Client: The target is an MmcQ/YjbR family DNA-binding protein from Microbacterium.

Target sequence: MAAIEDVRALGTELERSYPVRVRGRLKFRVGQLVYVAFSLDESVMGFAFPKEEREALVGGDPRKFQMPSTSDLRFNWVHAELAALEPAEARELVVDAWRMVVPNKLARAYDLAHPGGPG

Starting nanobody, numbered sequentially along the chain: EVQLVESGGGLVQPGGSLRLSCTASGMIVIIFRRGWYRQAPGNQRELAATITINGTITYADSVKGRFTISRDKNTVYLQMNSLKPEDTAVYYCHLRVYSLRGPFAHYWGQGTQVTVSS

Predicted complex (target, then binder):
């Protein structure tokens, strides 16, 4: 079962990524782009994800994944219950979200250095 | 369970072309990442090309400009042009998928031999 501790280090370790708190909620940013955000109780992770694919993700496992709020439906964004994820799953989702907000050359450099994915 | 069927390998002369394909079947909800990896005798398996769910494509420097990865439904392709003897390897299809019954899983094809004759 994943917890915020399983992904917290990625928020600083991924290139150009830094953590911030906004109204008590932890977020990971690249520049001004938020690609991961946690609920106040840290049980839910919001993350950047292609909106064209998120209905399939949520429909495949609605206990694990949920649609974002109505106001966020226009964004590439989806929610996960951290406790329903394995730690490796949570890390993969964070890295995928980071790939959406960095230049392709940084994503490529990461992939070449981690051929099996985040560990 | 997800099953991968690879095809398209073989023996080819330097400068030739081959097209690899890999089709996934089974209880697949989403394919998060599709890739081709290769392993020459005595070497570690290395990435040749990947394409992610958001459309980001990565090539190893050694194949960039000569290989093209593409996808269609549950199939991933590798078009290999201007083949060189150093491209000789077993090529493996790799998918990171979410299936109906499970967490994310990595699936690997059995491998297909590509031999570029000297």
């Amino acid at each position: 079962m994943a917890a915020i501790e399983d992904v917290r280090a990625l928020g600083t370790e991924l290139e150009r990524s830094y953590p911030v708190r906004v109204r008590g909620r932890l977020k990971f940013r690249v520049g001004q782009l938020v690609y991961v955000a946690f609920s106040l109780d840290e049980s839910v992770m919001g993350f950047a994800f292609p909106k064209e694919e998120r209905e399939a993700l949520v429909g495949g496992d609605p206990r694990k994944f949920q649609m974002p709020s109505t106001s966020d439906l226009r964004f590439n964004w989806v929610h996960a219950e951290l406790a329903a994820l394995e730690p490796a799953e949570a890390r993969e989702l964070v890295v995928d979200a980071w790939r959406m907000v960095v230049p392709n050359k940084l994503a490529r450099a990461y992939d070449l250095a981690h051929p099996g994915g985040p560990g | 369970e997800v099953q991968l069927v690879e095809s398209g390998g073989g023996l080819v002369q330097p400068g030739g072309s081959l097209r690899l394909s890999c089709t996934a079947s089974g209880m697949i909800v989403i394919i998060f990442r599709r890739g081709w990896y290769r392993q020459a005798p005595g070497n570690q398996r290395e990435l040749a090309a990947t394409i992610t769910i958001n459309g980001t494509i990565t090539y190893a420097d050694s194949v960039k400009g000569r290989f093209t990865i593409s996808r269609d439904k549950n199939t991933v392709y590798l078009q290999m042009n201007s083949l060189k003897p150093e491209d000789t390897a077993v090529y493996y299809c790799h998918l990171r998928v979410y299936s109906l019954r499970g967490p994310f899983a990595h699936y690997w094809g059995q491998g297909t031999q590509v031999t570029v004759s000297s």

Consultant: All structures and binding outcomes here are computed rather than measured.

Client: What does T58Y+F104V do to the starting design?

Consultant: The mutant ranks lower, so the start remains the incumbent. In CDR2, binder T58 hydrogen-bonds to target D111 and rests against R108, while F104 in CDR3 lies against target E89 and L93. The mutant cannot be placed reliably, so whether the bulkier tyrosine or the smaller valine is responsible stays open.

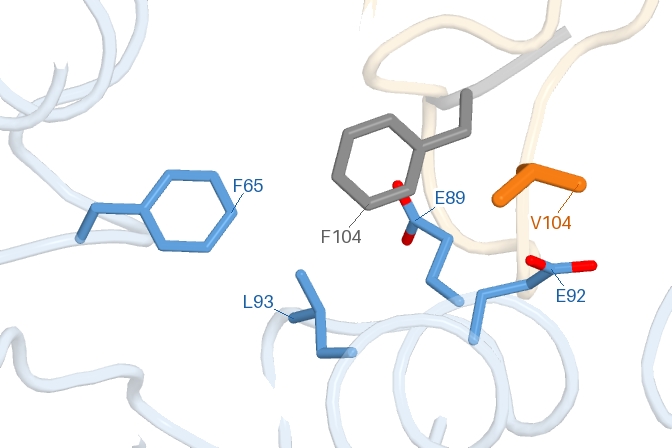
F104V overlaid on the earlier pose near target E89 and L93, with the old side chain gray, the new one orange and target residues blue. Only one of the repeated predictions is pictured each time, with dashes for its possible hydrogen bonds; the text follows the consensus of the predictions, so the two can differ.

Client: And I30R+F104R?

Consultant: It is a poorer predicted binder. I30 in CDR1 touches target L57, so both mutations put a charge where a hydrophobic residue meets a leucine. That may be costly, though no dependable pose emerges to show it.

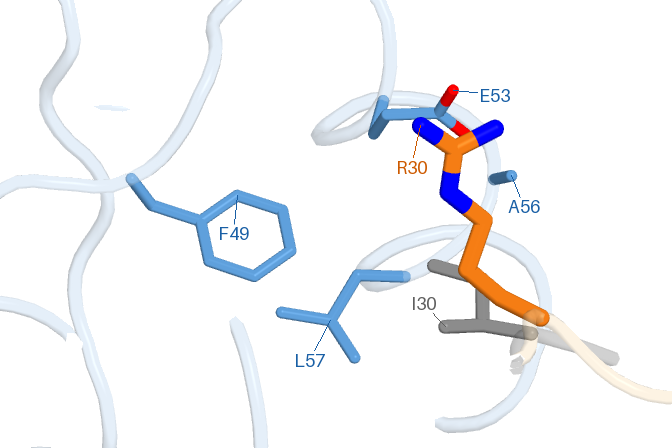
I30R overlaid on the earlier pose near target A56 and L57.

Client: How does I30V+R96K fare?

Consultant: The modelled interface improves, and this becomes the incumbent. The smaller V30 keeps target L57 and adds A56. In CDR3, K96 retains arginine's salt bridge to target E92 and forms another with D96, suggesting that lysine fits this acidic pair well. Binder F104 loses its backbone hydrogen bond to target E89, but the mutant comes out ahead anyway.

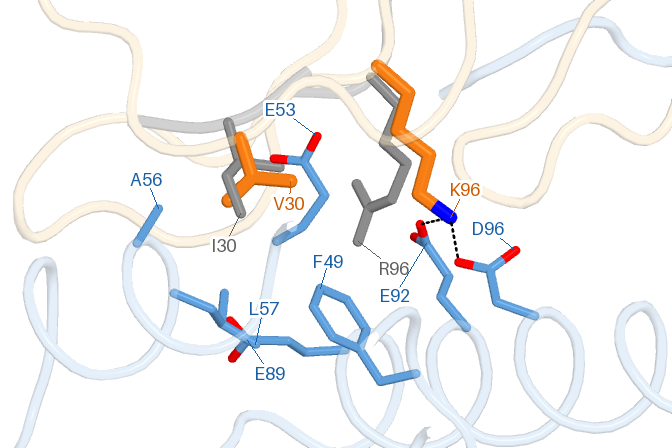
I30V+R96K with target A56, L57, E92 and D96.

Client: What about L100K+F104I, both in CDR3?

Consultant: This is predicted to bind better and takes over as incumbent. Binder L100 only grazes target G60, and K100 finds no lasting partner. I104 stays against target E89 and L93 and restores the backbone bond to E89, while binder H106 gains a hydrogen bond to target E92. Isoleucine may seat the loop better, though its effect is not isolated.

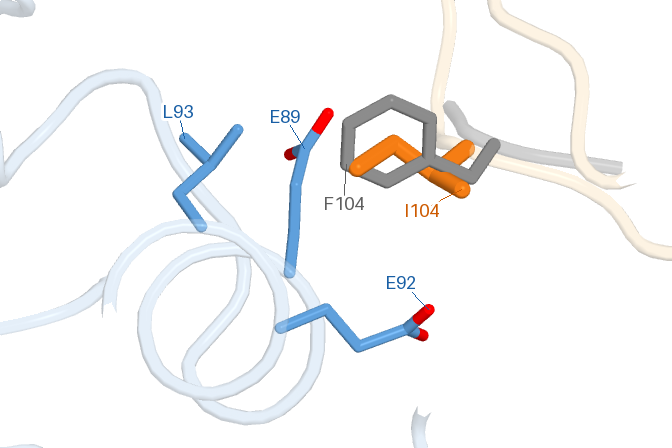
F104I beside target E89, E92 and L93.

Client: Then R101V+I104Y in the same loop?

Consultant: That ranks lower. Valine removes a positive charge near target R63 but makes no stable contact. Y104 touches target E89, E92 and L93 yet lacks the backbone bond to E89, so the larger ring may hold the loop less favorably.

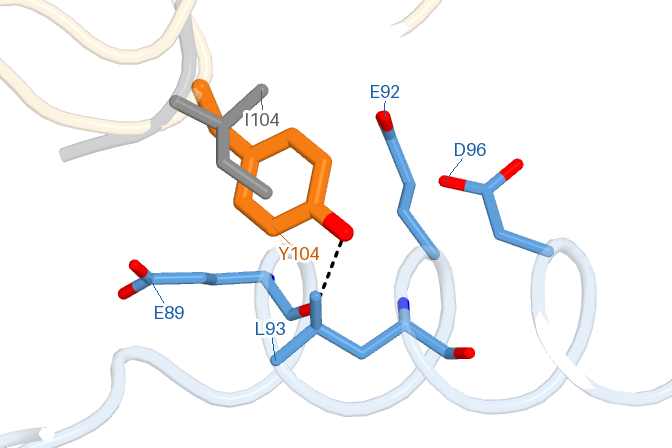
I104Y among target E89, E92, L93 and D96.

Client: What happens with T52H+R101K?

Consultant: The modelled interface improves greatly, giving a new incumbent. In CDR2, T52 hardly reaches target R99, whereas H52 lies against both R99 and D111 and hydrogen-bonds to each. Histidine can donate and accept hydrogen bonds, which suits this oppositely charged pair. K101 only brushes target D61, and the repulsions of binder R101 with target R63 and binder R33 with target R99 disappear. H52 is the likelier contributor, but the mutations come together.

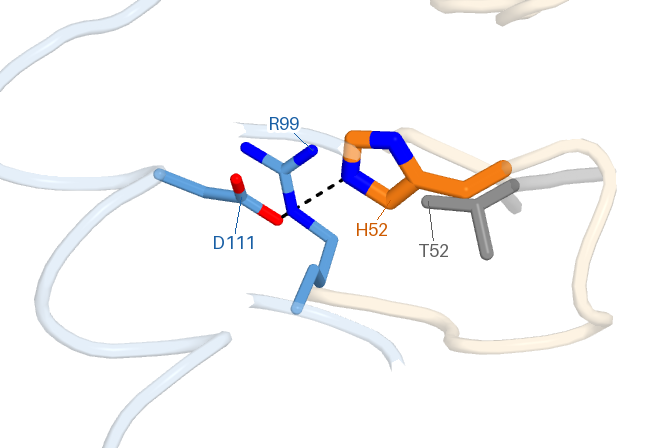
T52H with target R99 and D111.

Client: How about N54D+T56D in CDR2?

Consultant: The ranking is essentially unchanged, and the incumbent stays. Binder T56 has little contact, while D56 forms salt bridges with target R99 and R108. However, D54 loosens asparagine's contact with target M100, and binder Y98 loses its hydrogen bonds to target D61 and K64. Gains and losses plausibly cancel.

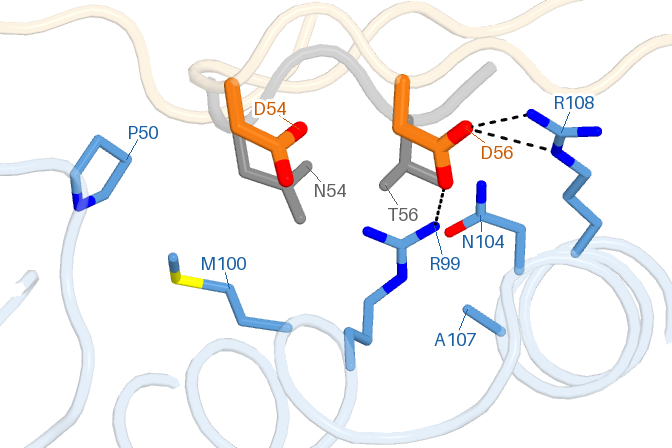
N54D+T56D near target R99, M100 and R108.

Client: And H52N+I53K?

Consultant: It is expected to be a much weaker binder, with no reliable pose. Asparagine may be too short to span target R99 and D111 as histidine does. Lysine brings a charge where binder I53 meets target F49 and P50, and the nearby target E53 apparently does not compensate.

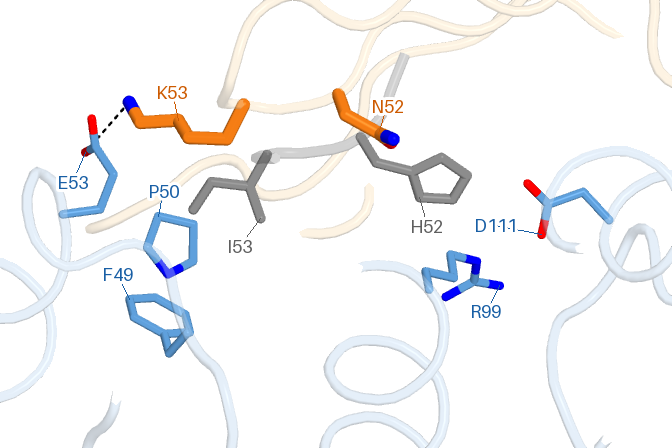
H52N+I53K with target F49, P50, E53, R99 and D111.

Client: What does V29L+I57V change?

Consultant: It ranks about level, so the incumbent holds. In CDR1, leucine sits against target G60 just as valine does. In CDR2, position 57 only skims target R108 with either residue. Both positions seem to tolerate conservative swaps.

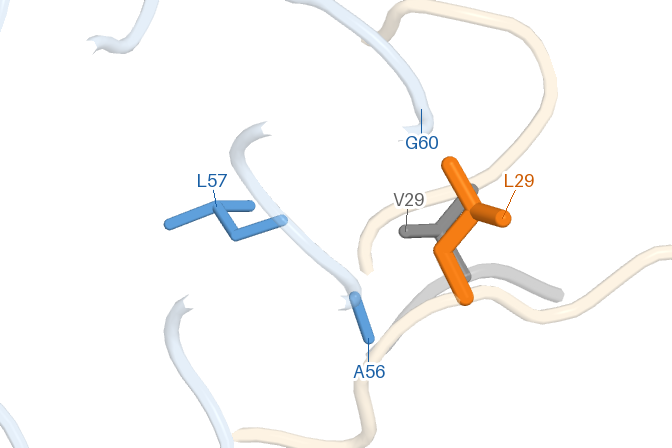
V29L near target A56, L57 and G60.

Client: How does F32Y+H52W do?

Consultant: The modelled interface deteriorates sharply. F32 in CDR1 nestles among target F49, L57 and L93; tyrosine adds a hydroxyl to that hydrophobic patch and loses L57. W52 keeps the hydrogen bond to target D111 but not to R99, consistent with tryptophan lacking histidine's acceptor nitrogen. The binder's framework Y37 also lets go of target P115.

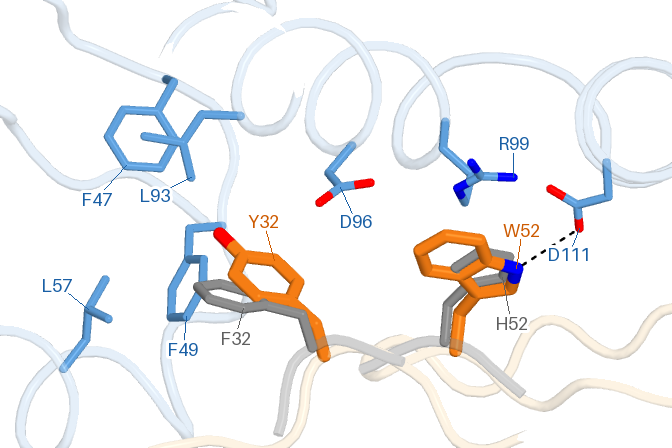
F32Y+H52W with target F49, L57, L93, R99 and D111.

Client: And F32M+P103L?

Consultant: It is predicted to bind far worse. Binder M32 makes only glancing contact with target F49, L93 and D96, suggesting that a flexible chain fills the patch less well than a phenyl ring. In CDR3, L103 gives up proline's contact with target E86 and scarcely reaches E89.

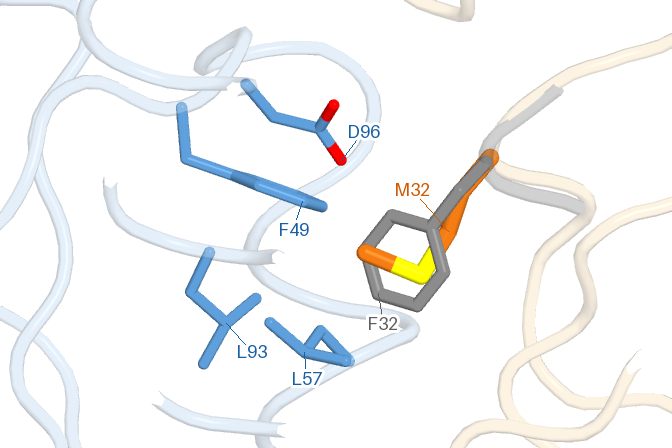
F32M among target F49, L57, L93 and D96.

Client: What about T58R+I104Y?

Consultant: This ranks much lower and has no trustworthy pose. Binder T58 fits against target R108, D111 and L112, where arginine would add bulk and a positive charge beside R108. Tyrosine also displaces the isoleucine that meets target L93, so the causes cannot be separated.

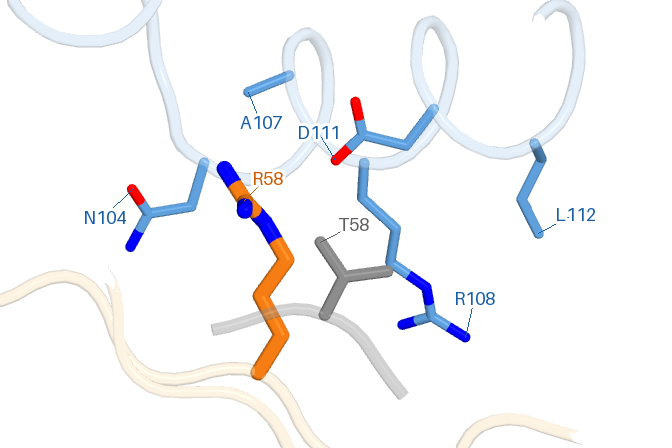
T58R near target R108, D111 and L112.

Client: How does T50N+H106T compare?

Consultant: Predicted binding is about the same, and the incumbent stands. In CDR2, N50 has less contact with target D111 than threonine does. In CDR3, T106 loses histidine's hydrogen bond to target E92 and its contacts with G117 and P118. The contacts do not explain why these losses cost so little.

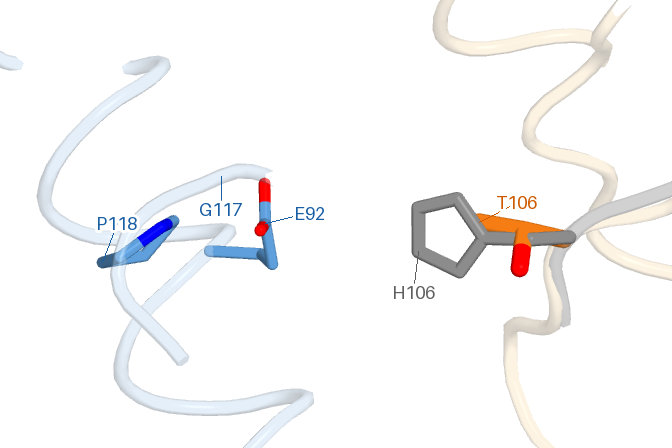
H106T near target E92, G117 and P118.

Client: And Y59K+I104R?

Consultant: That is a far poorer predicted binder. In CDR2, Y59 barely meets target L112, and K59 gains a backbone hydrogen bond to target R108. R104 forms a salt bridge with target E92 but abandons E89 and L93, while binder L47 and T50 leave target D111. The new polar links seem a poor exchange for that close fit.

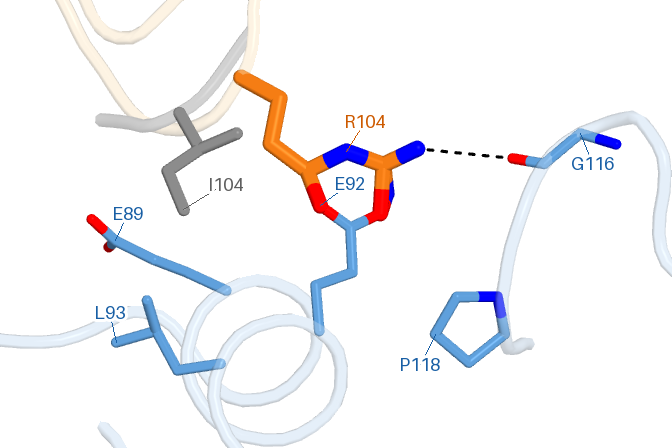
I104R with target E89, E92 and L93.

Client: What comes of T58K+P103R?

Consultant: The modelled interface deteriorates badly. Binder K58 loses threonine's hydrogen bond to target D111 and sits near target R99, as binder R33 and K96 now do too. Crowding positive charges there is probably unfavorable. R103 trades target E86 for faint contact with target K64 and E89.

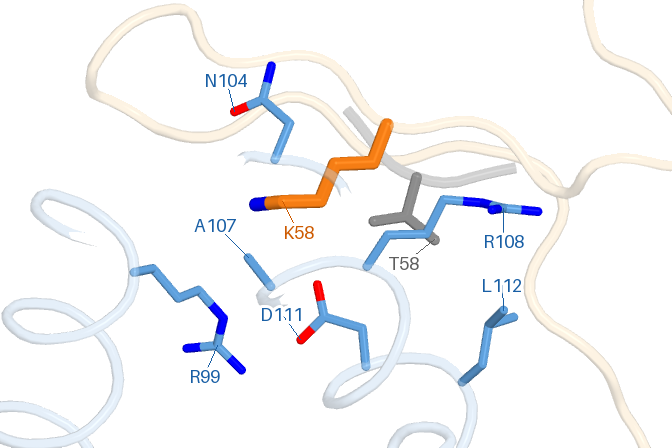
T58K near target R99, A107, R108 and D111.

Client: How about R33K+Y98H?

Consultant: It is expected to be a weaker binder. In CDR1, K33 loses arginine's hydrogen bond to the backbone of target P115. In CDR3, Y98 touches target L57, D61, K64 and F65, hydrogen-bonding to D61 and K64. Histidine drops the L57 contact and the K64 bond, so both replacements may lack reach.

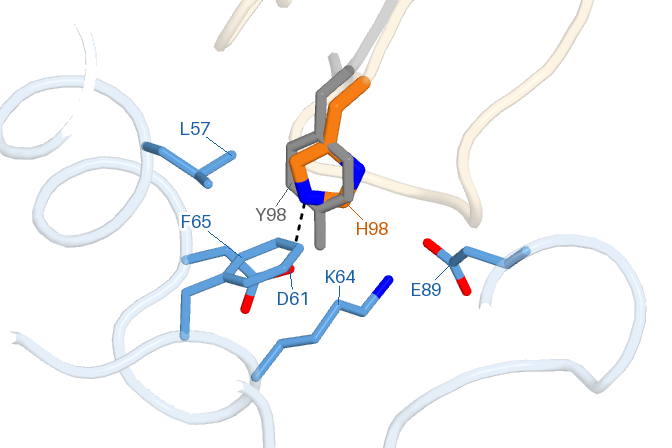
Y98H with target L57, D61, K64 and F65.

Client: And N54V+I104K?

Consultant: It ranks far lower, and the binder shifts position. V54 moves from target M100 to L57 and F65, while K104 leaves target E89 and L93 for E52. Binder L47 and T50 lose target D111. The new contacts reflect that movement, so they say little about local fit.

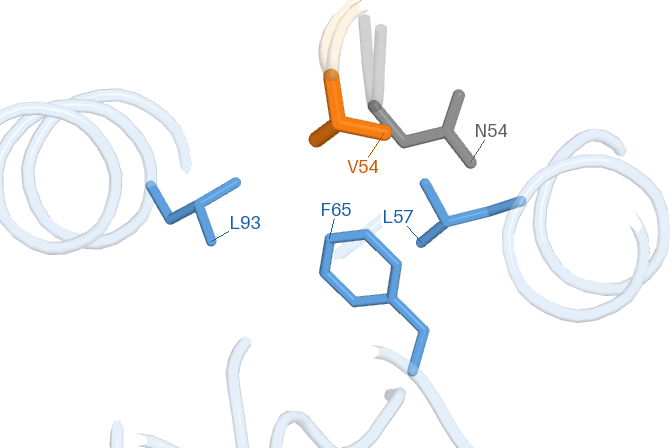
N54V near target L57, F65 and L93, with the old binder overlaid on the new pose.

Client: What does Y98W+P103A give?

Consultant: The mutant is predicted to bind worse. W98 spreads farther, reaching target L85 and E89, but loses the hydrogen bond to target K64, as H98 does. Tyrosine's hydroxyl may matter more than extra surface. A103 also gives up target E86, and binder I104 slips off target L93.

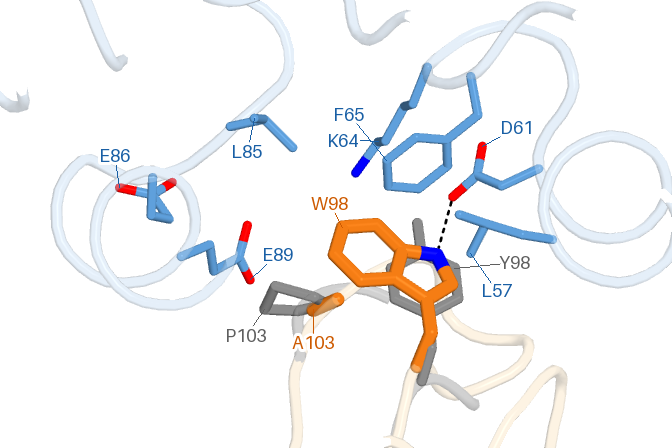
Y98W+P103A with target D61, K64, L85, E86 and E89.

Client: And T58S+I104H?

Consultant: This is a much poorer predicted binder. S58 keeps target R108 but loses D111 and L112, suggesting that threonine's methyl helps position its hydroxyl. H104 hydrogen-bonds to target E92, yet loses L93 and the backbone bond to E89.

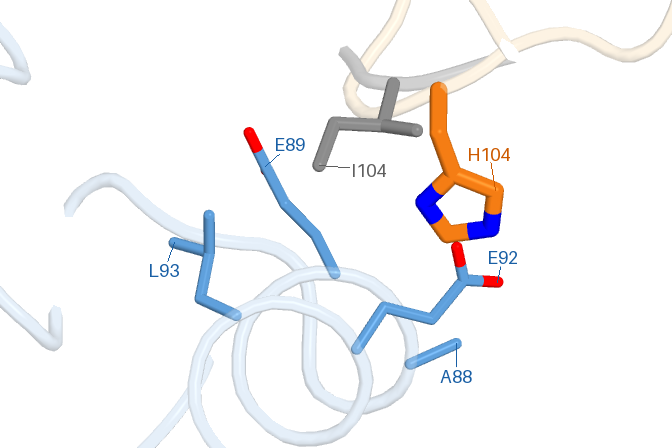
I104H near target E89, E92 and L93.

Client: Which design is best overall?

Consultant: The incumbent carrying I30V+T52H+R96K+L100K+R101K+F104I. It ranks far above the start, and its interface is predicted with confidence.

Final sequence: EVQLVESGGGLVQPGGSLRLSCTASGMIVVIFRRGWYRQAPGNQRELAATIHINGTITYADSVKGRFTISRDKNTVYLQMNSLKPEDTAVYYCHLKVYSKKGPIAHYWGQGTQVTVSS

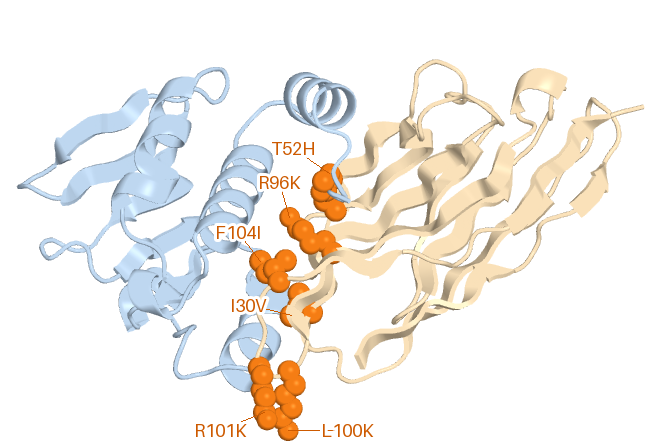
The final complex, with the target pale blue, the binder pale orange and side chains that differ from the start as orange spheres.

Client: What does this target want from a binder?

Consultant: The predictions favor well-fitted hydrophobic residues at target F49, L57 and L93, supplied by binder V30, F32, I53 and I104. Around them, they favor specific polar partners: H52 spanning target R99 and D111, T58 bonding to target D111, K96 between target E92 and D96, and Y98 reaching target D61 and K64. Binder R33 and Y37 hold the backbone of target P115. Binder positions 29, 50, 57 and 106 appear more forgiving.

The predictions disfavor charged or polar replacements at binder 104, even beside the target's glutamates, and bulky or positive residues at 58. Every replacement tried for F32, H52, T58, Y98, P103 or I104 appears in a lower-ranking mutant, although the mutations come in pairs, so each preference is an inference. An added salt bridge or a broader contact is not expected to pay when it comes at the cost of the existing fit.